A methionine lies in the middle of the site on this target, an acyl dehydratase from a Clostridiaceae bacterium. Flanked by glycines, it belongs to a strand whose backbone is available for pairing with a 63-residue minibinder. All structures and effects on binding described here are predicted by computation, not measured.

Target sequence: MYLEDYVIGKSYELEEVIFTEEEIIRFAKEFDPRPIHVDKEAAKELYFGGIISSGLHTFVKCWSVWVKTFKDAEGMIAGMGIDNLRWHNPVYPGDHLKGTITIKDVKPREGKPNGVVTYHLHVVNQDDKDVMTMTAKALIKRRD

Starting binder sequence: SYYFIPLFKNGKLNFIILPSEIFKEDPEQDKKDIVEVMKEDGFTDKSVEIFKETWDKLKRENQ

Backbone model:
């Protein structure tokens, strides 16, 4: 997507993703190897009563649906930060997560072949409980 | 490939994310544009300096 393709206030419903126990453990062993994310027996004795997904895994997997579906990389110059990342509820094995991207702002840079797009990602689970919210900004090319 | 550059924005840790291909097209204009947006978006002057130094290093490594 290029700068001209973004419309302020437009929302995109992302394809639902399923978090399996195997993938939760596999991701966390490499990137977030806390017992609550990798050790089934230890996690039973911890606060959430079982394995939960790393918040990092939740973020990257849910954001990746946007990237794969909408091809924002074609116009992307750079990611300009991630703001207000919040994890609201845990993600358990078997949870189904659905993201919605809303275009919060589109700021063309005067006299420049680019602009800044602000995205809001809102992720809920199968019970319609908030899982994660965040704001991302990117420097995006004009098509022309 | 992507580069993640940890930098400070409004007193909190944040990141600039660069696709490695950025150094192959118009790297001087892209550097300038990114710096201007960083300044407008609340990245500290120190973070802008670190970004510029990191950019020059990455550009040399990709030549």

In the starting model, the binder's second strand pairs with target G79 and G81, while binder I16, I34 and V37 gather around that methionine, M80. Salt bridges link binder D33 and E36 to target R109, binder D41 to target K137, and binder K9 to target D83. Each design makes replacements in the current lead, initially the starting binder, and is compared with it.

## Design 1

N14V + P19L gives a predicted loss. Binder N14 hydrogen-bonds to target D83 and the backbone of I82, while binder P19 grazes target I77. Valine has no side-chain group for such bonds, a possible cause, though the variant cannot be placed reliably and both replacements are dropped.

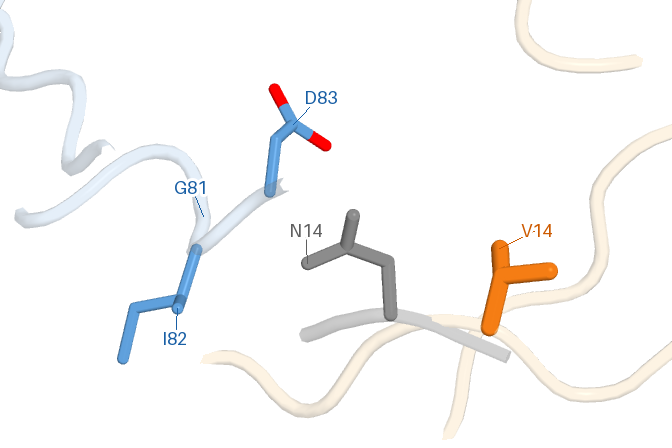
N14V near target G81, I82 and D83, with the old side chain gray, the new one orange and target residues blue. These views use one predicted model apiece and draw its polar contacts as dashes; only those that persist from model to model count as bonds in the text.

## Design 2

I16F + I17L + D33S is expected to reduce affinity. In the lead, binder I16 rests on target M80, I17 pairs with the target G79 backbone, and D33 bonds to target R109 and N114. Serine gives up the charge and phenylalanine may crowd M80, but the new pose is too uncertain to tell.

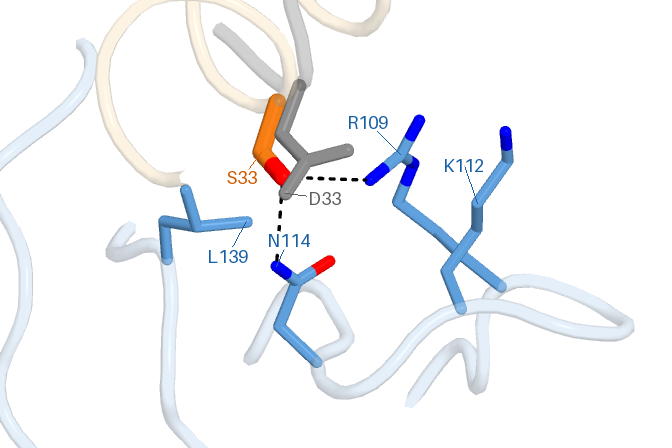
D33S with target R109, K112, N114 and L139.

## Design 3

With N14Q + F15N, predicted binding weakens. Glutamine extends the amide that bonds to target I82 and D83, while asparagine replaces a residue paired with the target G81 backbone. Asparagine suits strands less well than phenylalanine and might loosen that pairing, although no dependable model emerges.

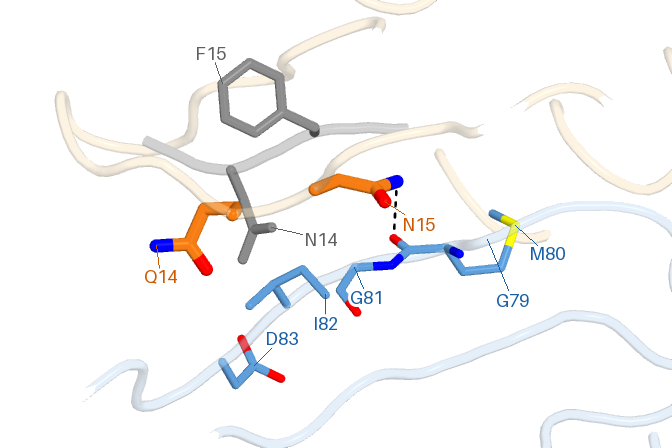
N14Q + F15N beside target G79 through D83.

## Design 4

A predicted loss follows I34V + E36L. Binder I34 covers target I77, A78 and M80, and E36 forms a salt bridge with target R109. The variant, whose placement is doubtful, has less hydrophobic bulk at one position and no charge at the other, and either could matter.

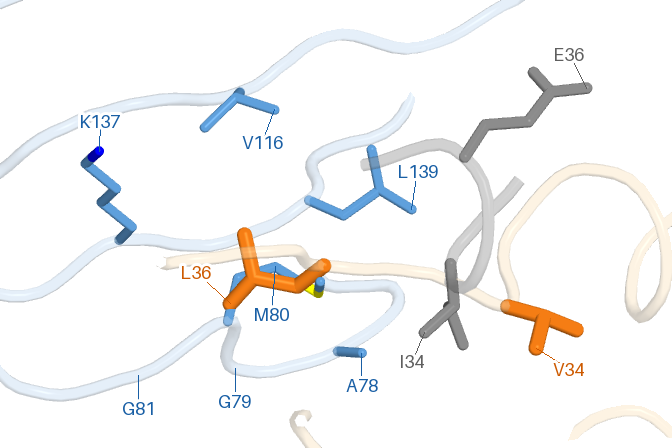
I34V + E36L laid onto the earlier design's pose, with target A78 through G81, V116, K137 and L139.

## Design 5

F15A + F43M is expected to lower affinity, and its pose is unresolved. Binder F15 meets target G81 through its backbone, and F43 only brushes target M80. Since neither ring packs much against the target, their removal may instead disturb the binder's own structure.

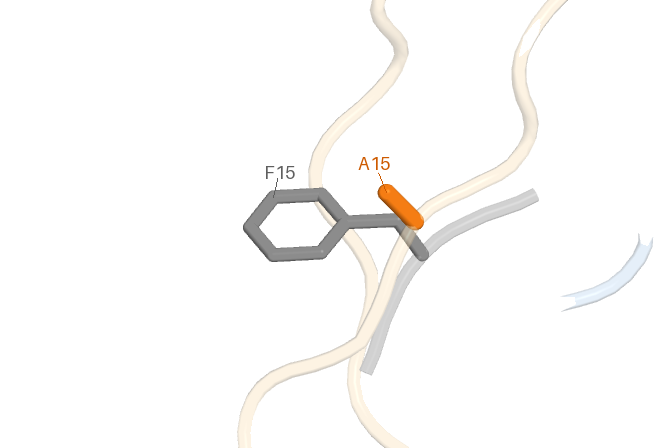
F15A, with no target residue close enough to draw.

## Design 6

D33E + D41E leaves predicted affinity essentially unchanged. Binder E33 keeps the bonds to target R109 and N114, and E41 keeps the salt bridge to target K137 while also lying against it. Binder M38 and F43 settle onto target M80, without net benefit. Both acidic positions seem to tolerate extra length, and the starting binder remains the lead.

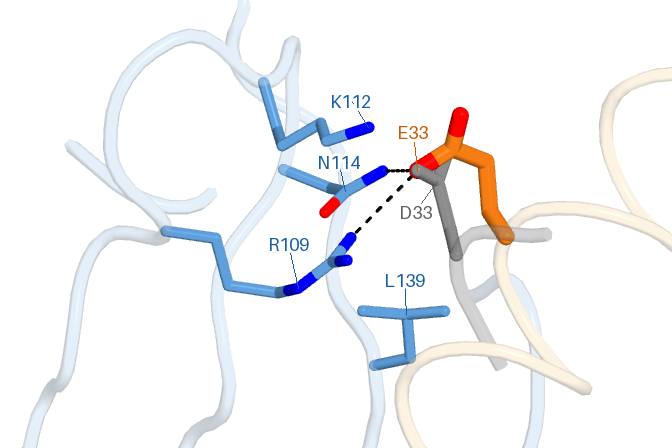
D33E with target R109, K112, N114 and L139.

## Design 7

For L18V + F43K, the result is a predicted loss. Binder L18 and F43 make only glancing contact with target A78 and M80, respectively. Lysine may be unwelcome beside the nonpolar methionine, but these faint contacts explain little, and the variant has no trustworthy pose.

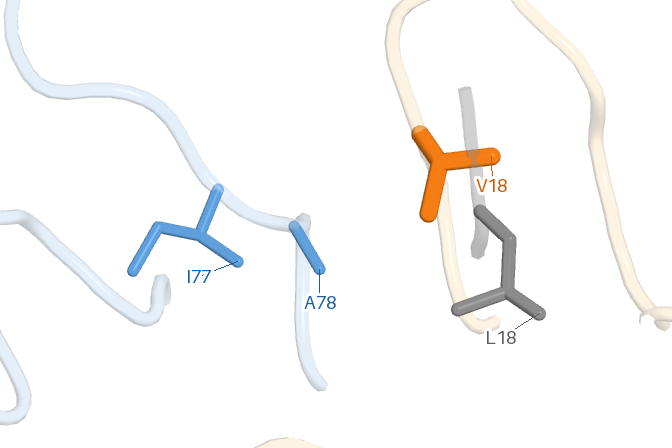
L18V beside target I77 and A78.

## Design 8

K9R + I17L + D33N is expected to reduce affinity, with its binding mode left uncertain. Arginine retains the charge that pairs with target D83, and leucine could still hydrogen-bond to target G79 through its backbone. Asparagine, however, cannot form a salt bridge with target R109. Lost charge would fit all the replacements of binder D33, but both unfavorable designs also carry I17L.

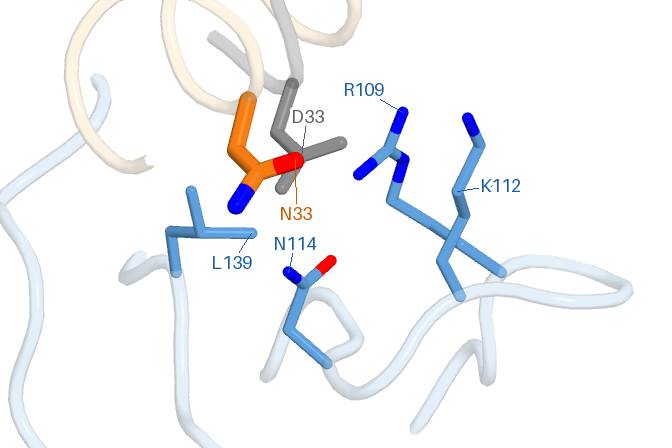
D33N with target R109, K112, N114 and L139.

## Design 9

I17M + S20K + I22V gives a predicted gain and becomes the current lead. Binder M17 preserves the backbone bond to target G79 and adds packing against both G79 and M76, while binder F15 now meets target I82. V22 stays on target I77, and position 20 still has no lasting contact. Methionine's flexible, nonpolar reach plausibly helps, although its share is not isolated.

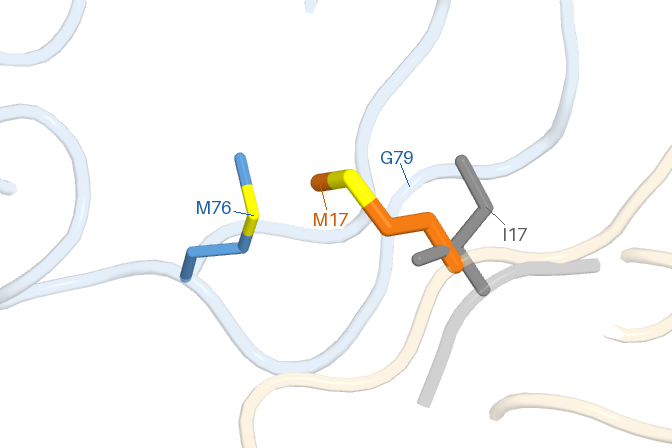
I17M beside target M76 and G79.

## Design 10

I16V + D41M makes no appreciable difference to predicted affinity, so the lead stands. The smaller V16 only skims target A78, G79 and M80. M41 gives up the salt bridge to target K137, escapes a nearby like charge at target D83, and packs against M80, V116 and K137; binder V37 also reaches target L139. The new packing may offset what is surrendered.

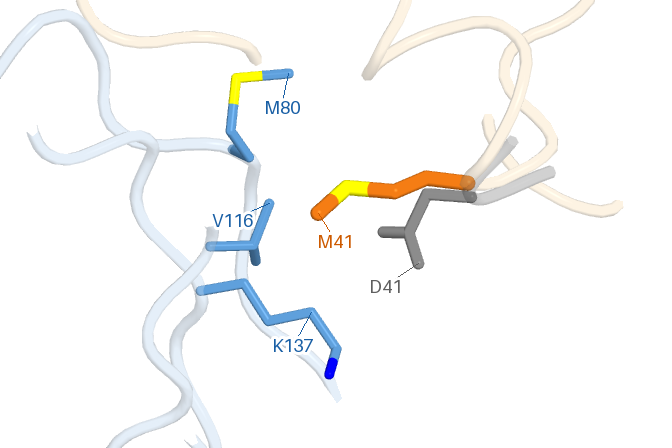
D41M with target M80, V116 and K137.

## Design 11

L13P + K24G + P27A is expected to enhance affinity, and all three are carried forward. None of these positions holds a steady contact with the target, before or after. Binder F15 gains packing on target G81, but N14 loses its bond to target D83, M17 leaves target M76, and E25 parts from target K141. These contacts do not explain the gain, which may arise from the binder's conformation.

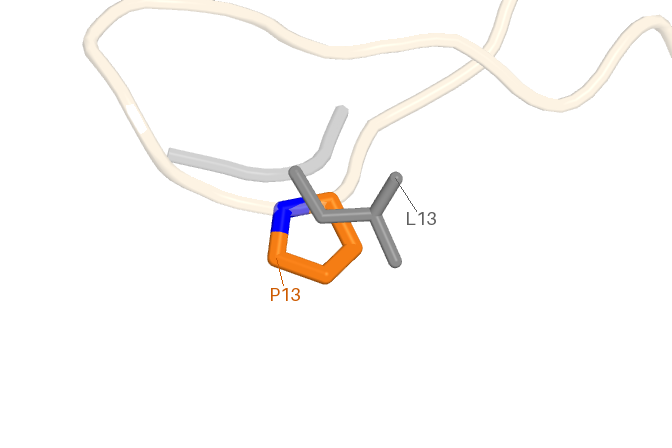
L13P, with no target residue near enough to draw.

## Design 12

N14Q + F15Y + D30F produces a large predicted loss and no credible pose. In the lead, binder N14 bonds to the target I82 backbone, F15 lies on target G81 and I82, and D30 rests on target I77. Every replacement enlarges a contacting side chain, so crowding is a reasonable guess.

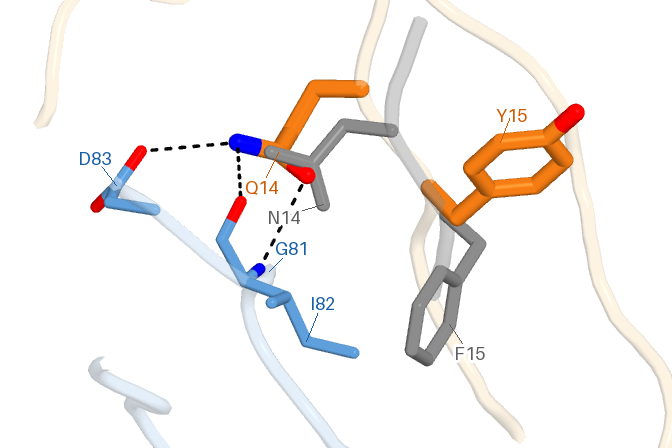
F15Y + N14Q beside target G81, I82 and D83.

## Design 13

N14H + D41Q is expected to reduce affinity sharply. Histidine changes the geometry available for bonding to target I82, and glutamine removes the charge facing target K137. The variant cannot be positioned with confidence, but the earlier tolerance of uncharged D41M puts more suspicion on binder position 14.

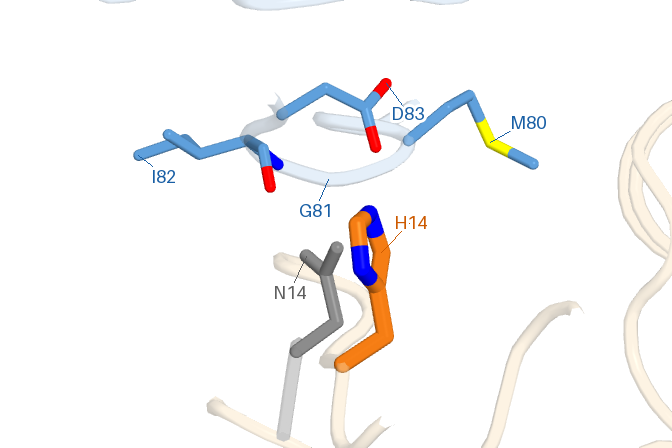
N14H beside target M80 through D83.

## Design 14

Predicted affinity falls steeply with N14R + E36D. Arginine is much longer than the asparagine that bonds to the target I82 backbone, while aspartate shortens the acid that reaches target R109. Both interactions may depend on side-chain length, though the uncertain model confirms neither explanation.

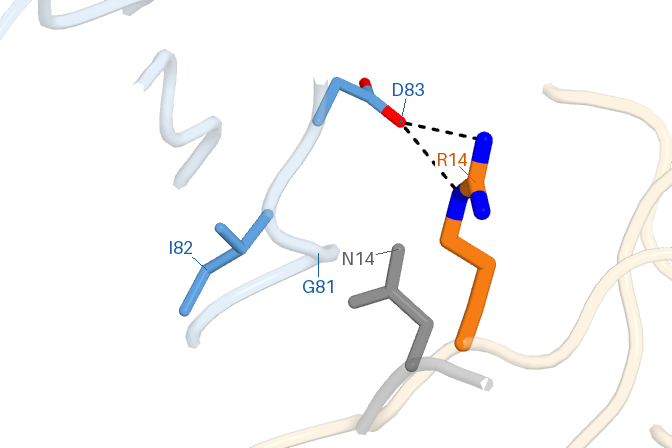
N14R beside target G81, I82 and D83.

## Design 15

F43W + W55F brings a predicted gain and takes over as the current lead. Where binder F43 only grazes target M80, W43 packs on both M80 and G81, while binder F15 relinquishes its packing on G81. Position 55 makes no steady target contact either way. Glycine leaves room for a broad ring, so tryptophan is the likelier contributor, consistent with the predicted losses in designs carrying methionine or lysine here.

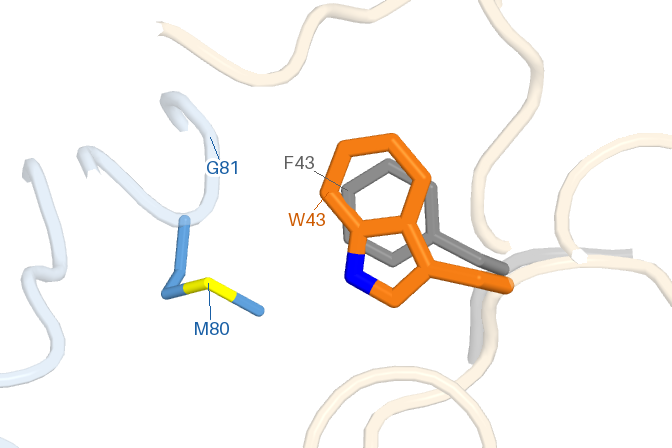
F43W beside target M80 and G81.

## Design 16

M17R + I34R leads to a large predicted loss. In the lead's model, binder M17 again lies on target M76 as well as G79, and I34 covers target I77, A78 and M80. Placing charges against these nonpolar surfaces is probably costly, and the variant finds no convincing pose.

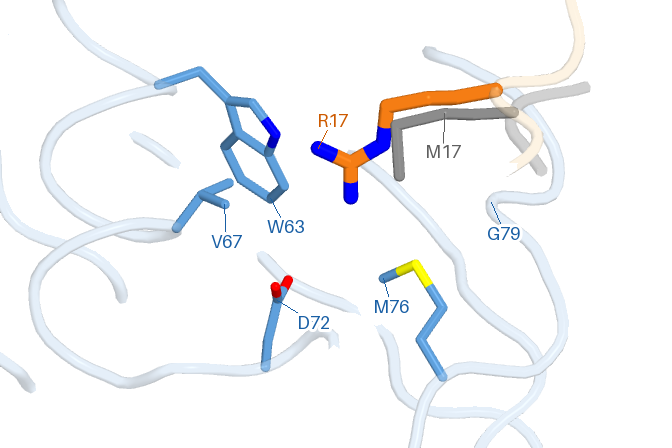
M17R with target W63, V67, D72, M76 and G79.

## Design 17

I16K + I34M + E36D is expected to weaken binding greatly, and its placement is unreliable. Lysine puts a charge where binder I16 meets target M80, and methionine reshapes the neighboring packing at position 34. Aspartate shortens binder E36, which now bridges to both target R109 and K112. Any of these could be responsible.

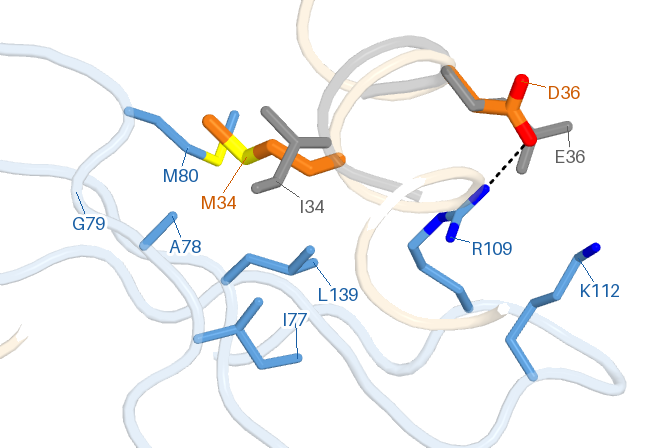
I34M + E36D with target I77 through M80, R109, K112 and L139.

## Design 18

The outcome of N14P + P19L is a large predicted loss, without a well-defined complex. Binder N14 packs on target G81 and bonds to the I82 backbone, while P19 now rests on target M76 and I77. Proline lacks the polar side chain and can distort a strand, and leucine may relax the loop at position 19.

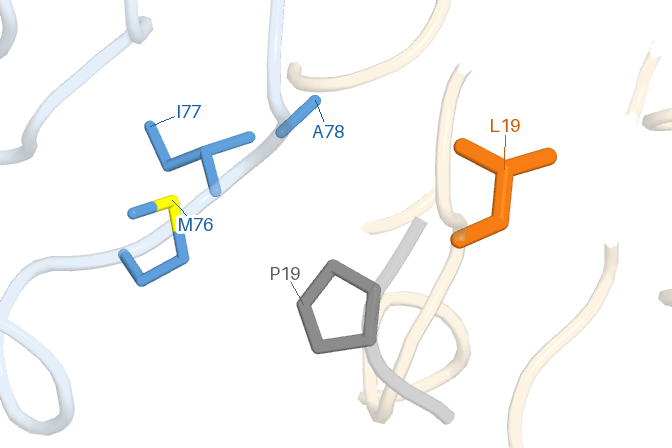
P19L beside target M76, I77 and A78.

## Design 19

Y2P + K59Y is expected to enhance affinity, and both replacements are kept. Binder Y2 packs on target V67, whereas P2 has no lasting target contact, nor does position 59 before or after. The contacts offer no explanation for the gain, but suggest that packing on V67 is dispensable.

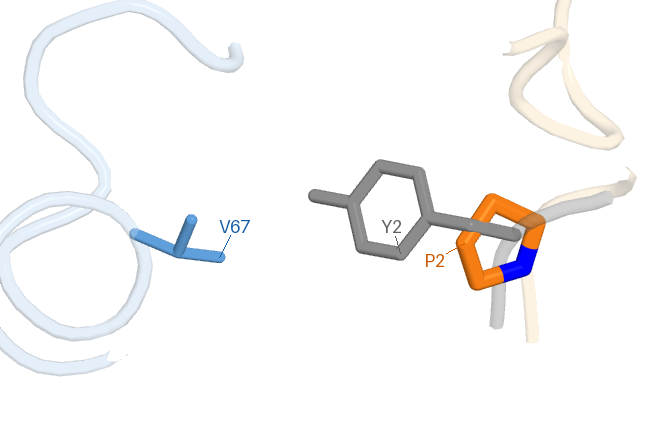
Y2P near target V67.

## What the target asks of a binder

Design 19 is the best overall, with a confidently modelled interface and a large predicted gain over the start. It combines I17M + S20K + I22V, L13P + K24G + P27A, F43W + W55F and Y2P + K59Y.

Final binder sequence: SPYFIPLFKNGKPNFIMLPKEVFGEDAEQDKKDIVEVMKEDGWTDKSVEIFKETFDKLYRENQ

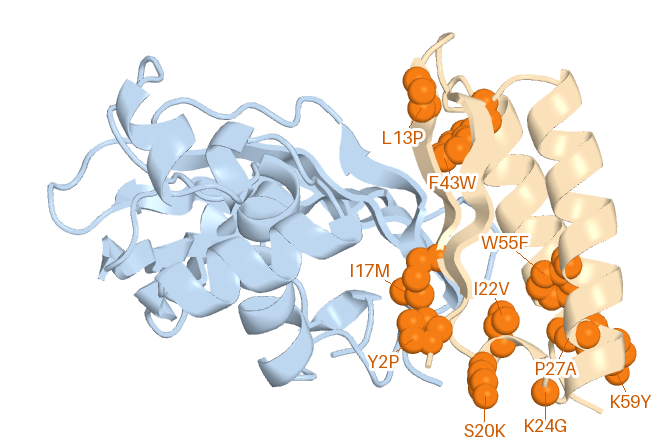
The final complex, with the target pale blue, the binder pale orange and side chains that differ from the start as orange spheres.

The predictions favor a binder strand that pairs with target G79 and G81 through positions 17 and 15, with nonpolar side chains enclosing target M80. Binder I16, I34, V37 and W43 form that enclosure, and the broad ring of W43 also covers G81. Flexible M17 reaches target M76, P19 rests on M76 and I77, and F15 meets I82. Asparagine is preferred at binder position 14, where it bonds to the target I82 backbone; every design replacing it is predicted to bind less well.

Around this core, the models favor acids facing target R109 and K112: aspartate or glutamate at binder position 33, and glutamate at 36. Binder K9 supplies the opposite charge to target D83. Position 41 is more permissive, accepting an acid or, alongside I16V, a methionine against target K137.

The predictions argue against charges at binder positions 16, 17, 34 and 43, against neutralizing D33, and against shortening E36 or replacing F15, P19 or I34. Because every design combines replacements, these preferences remain inferences about individual positions, and some predicted gains come from residues with no steady target contact.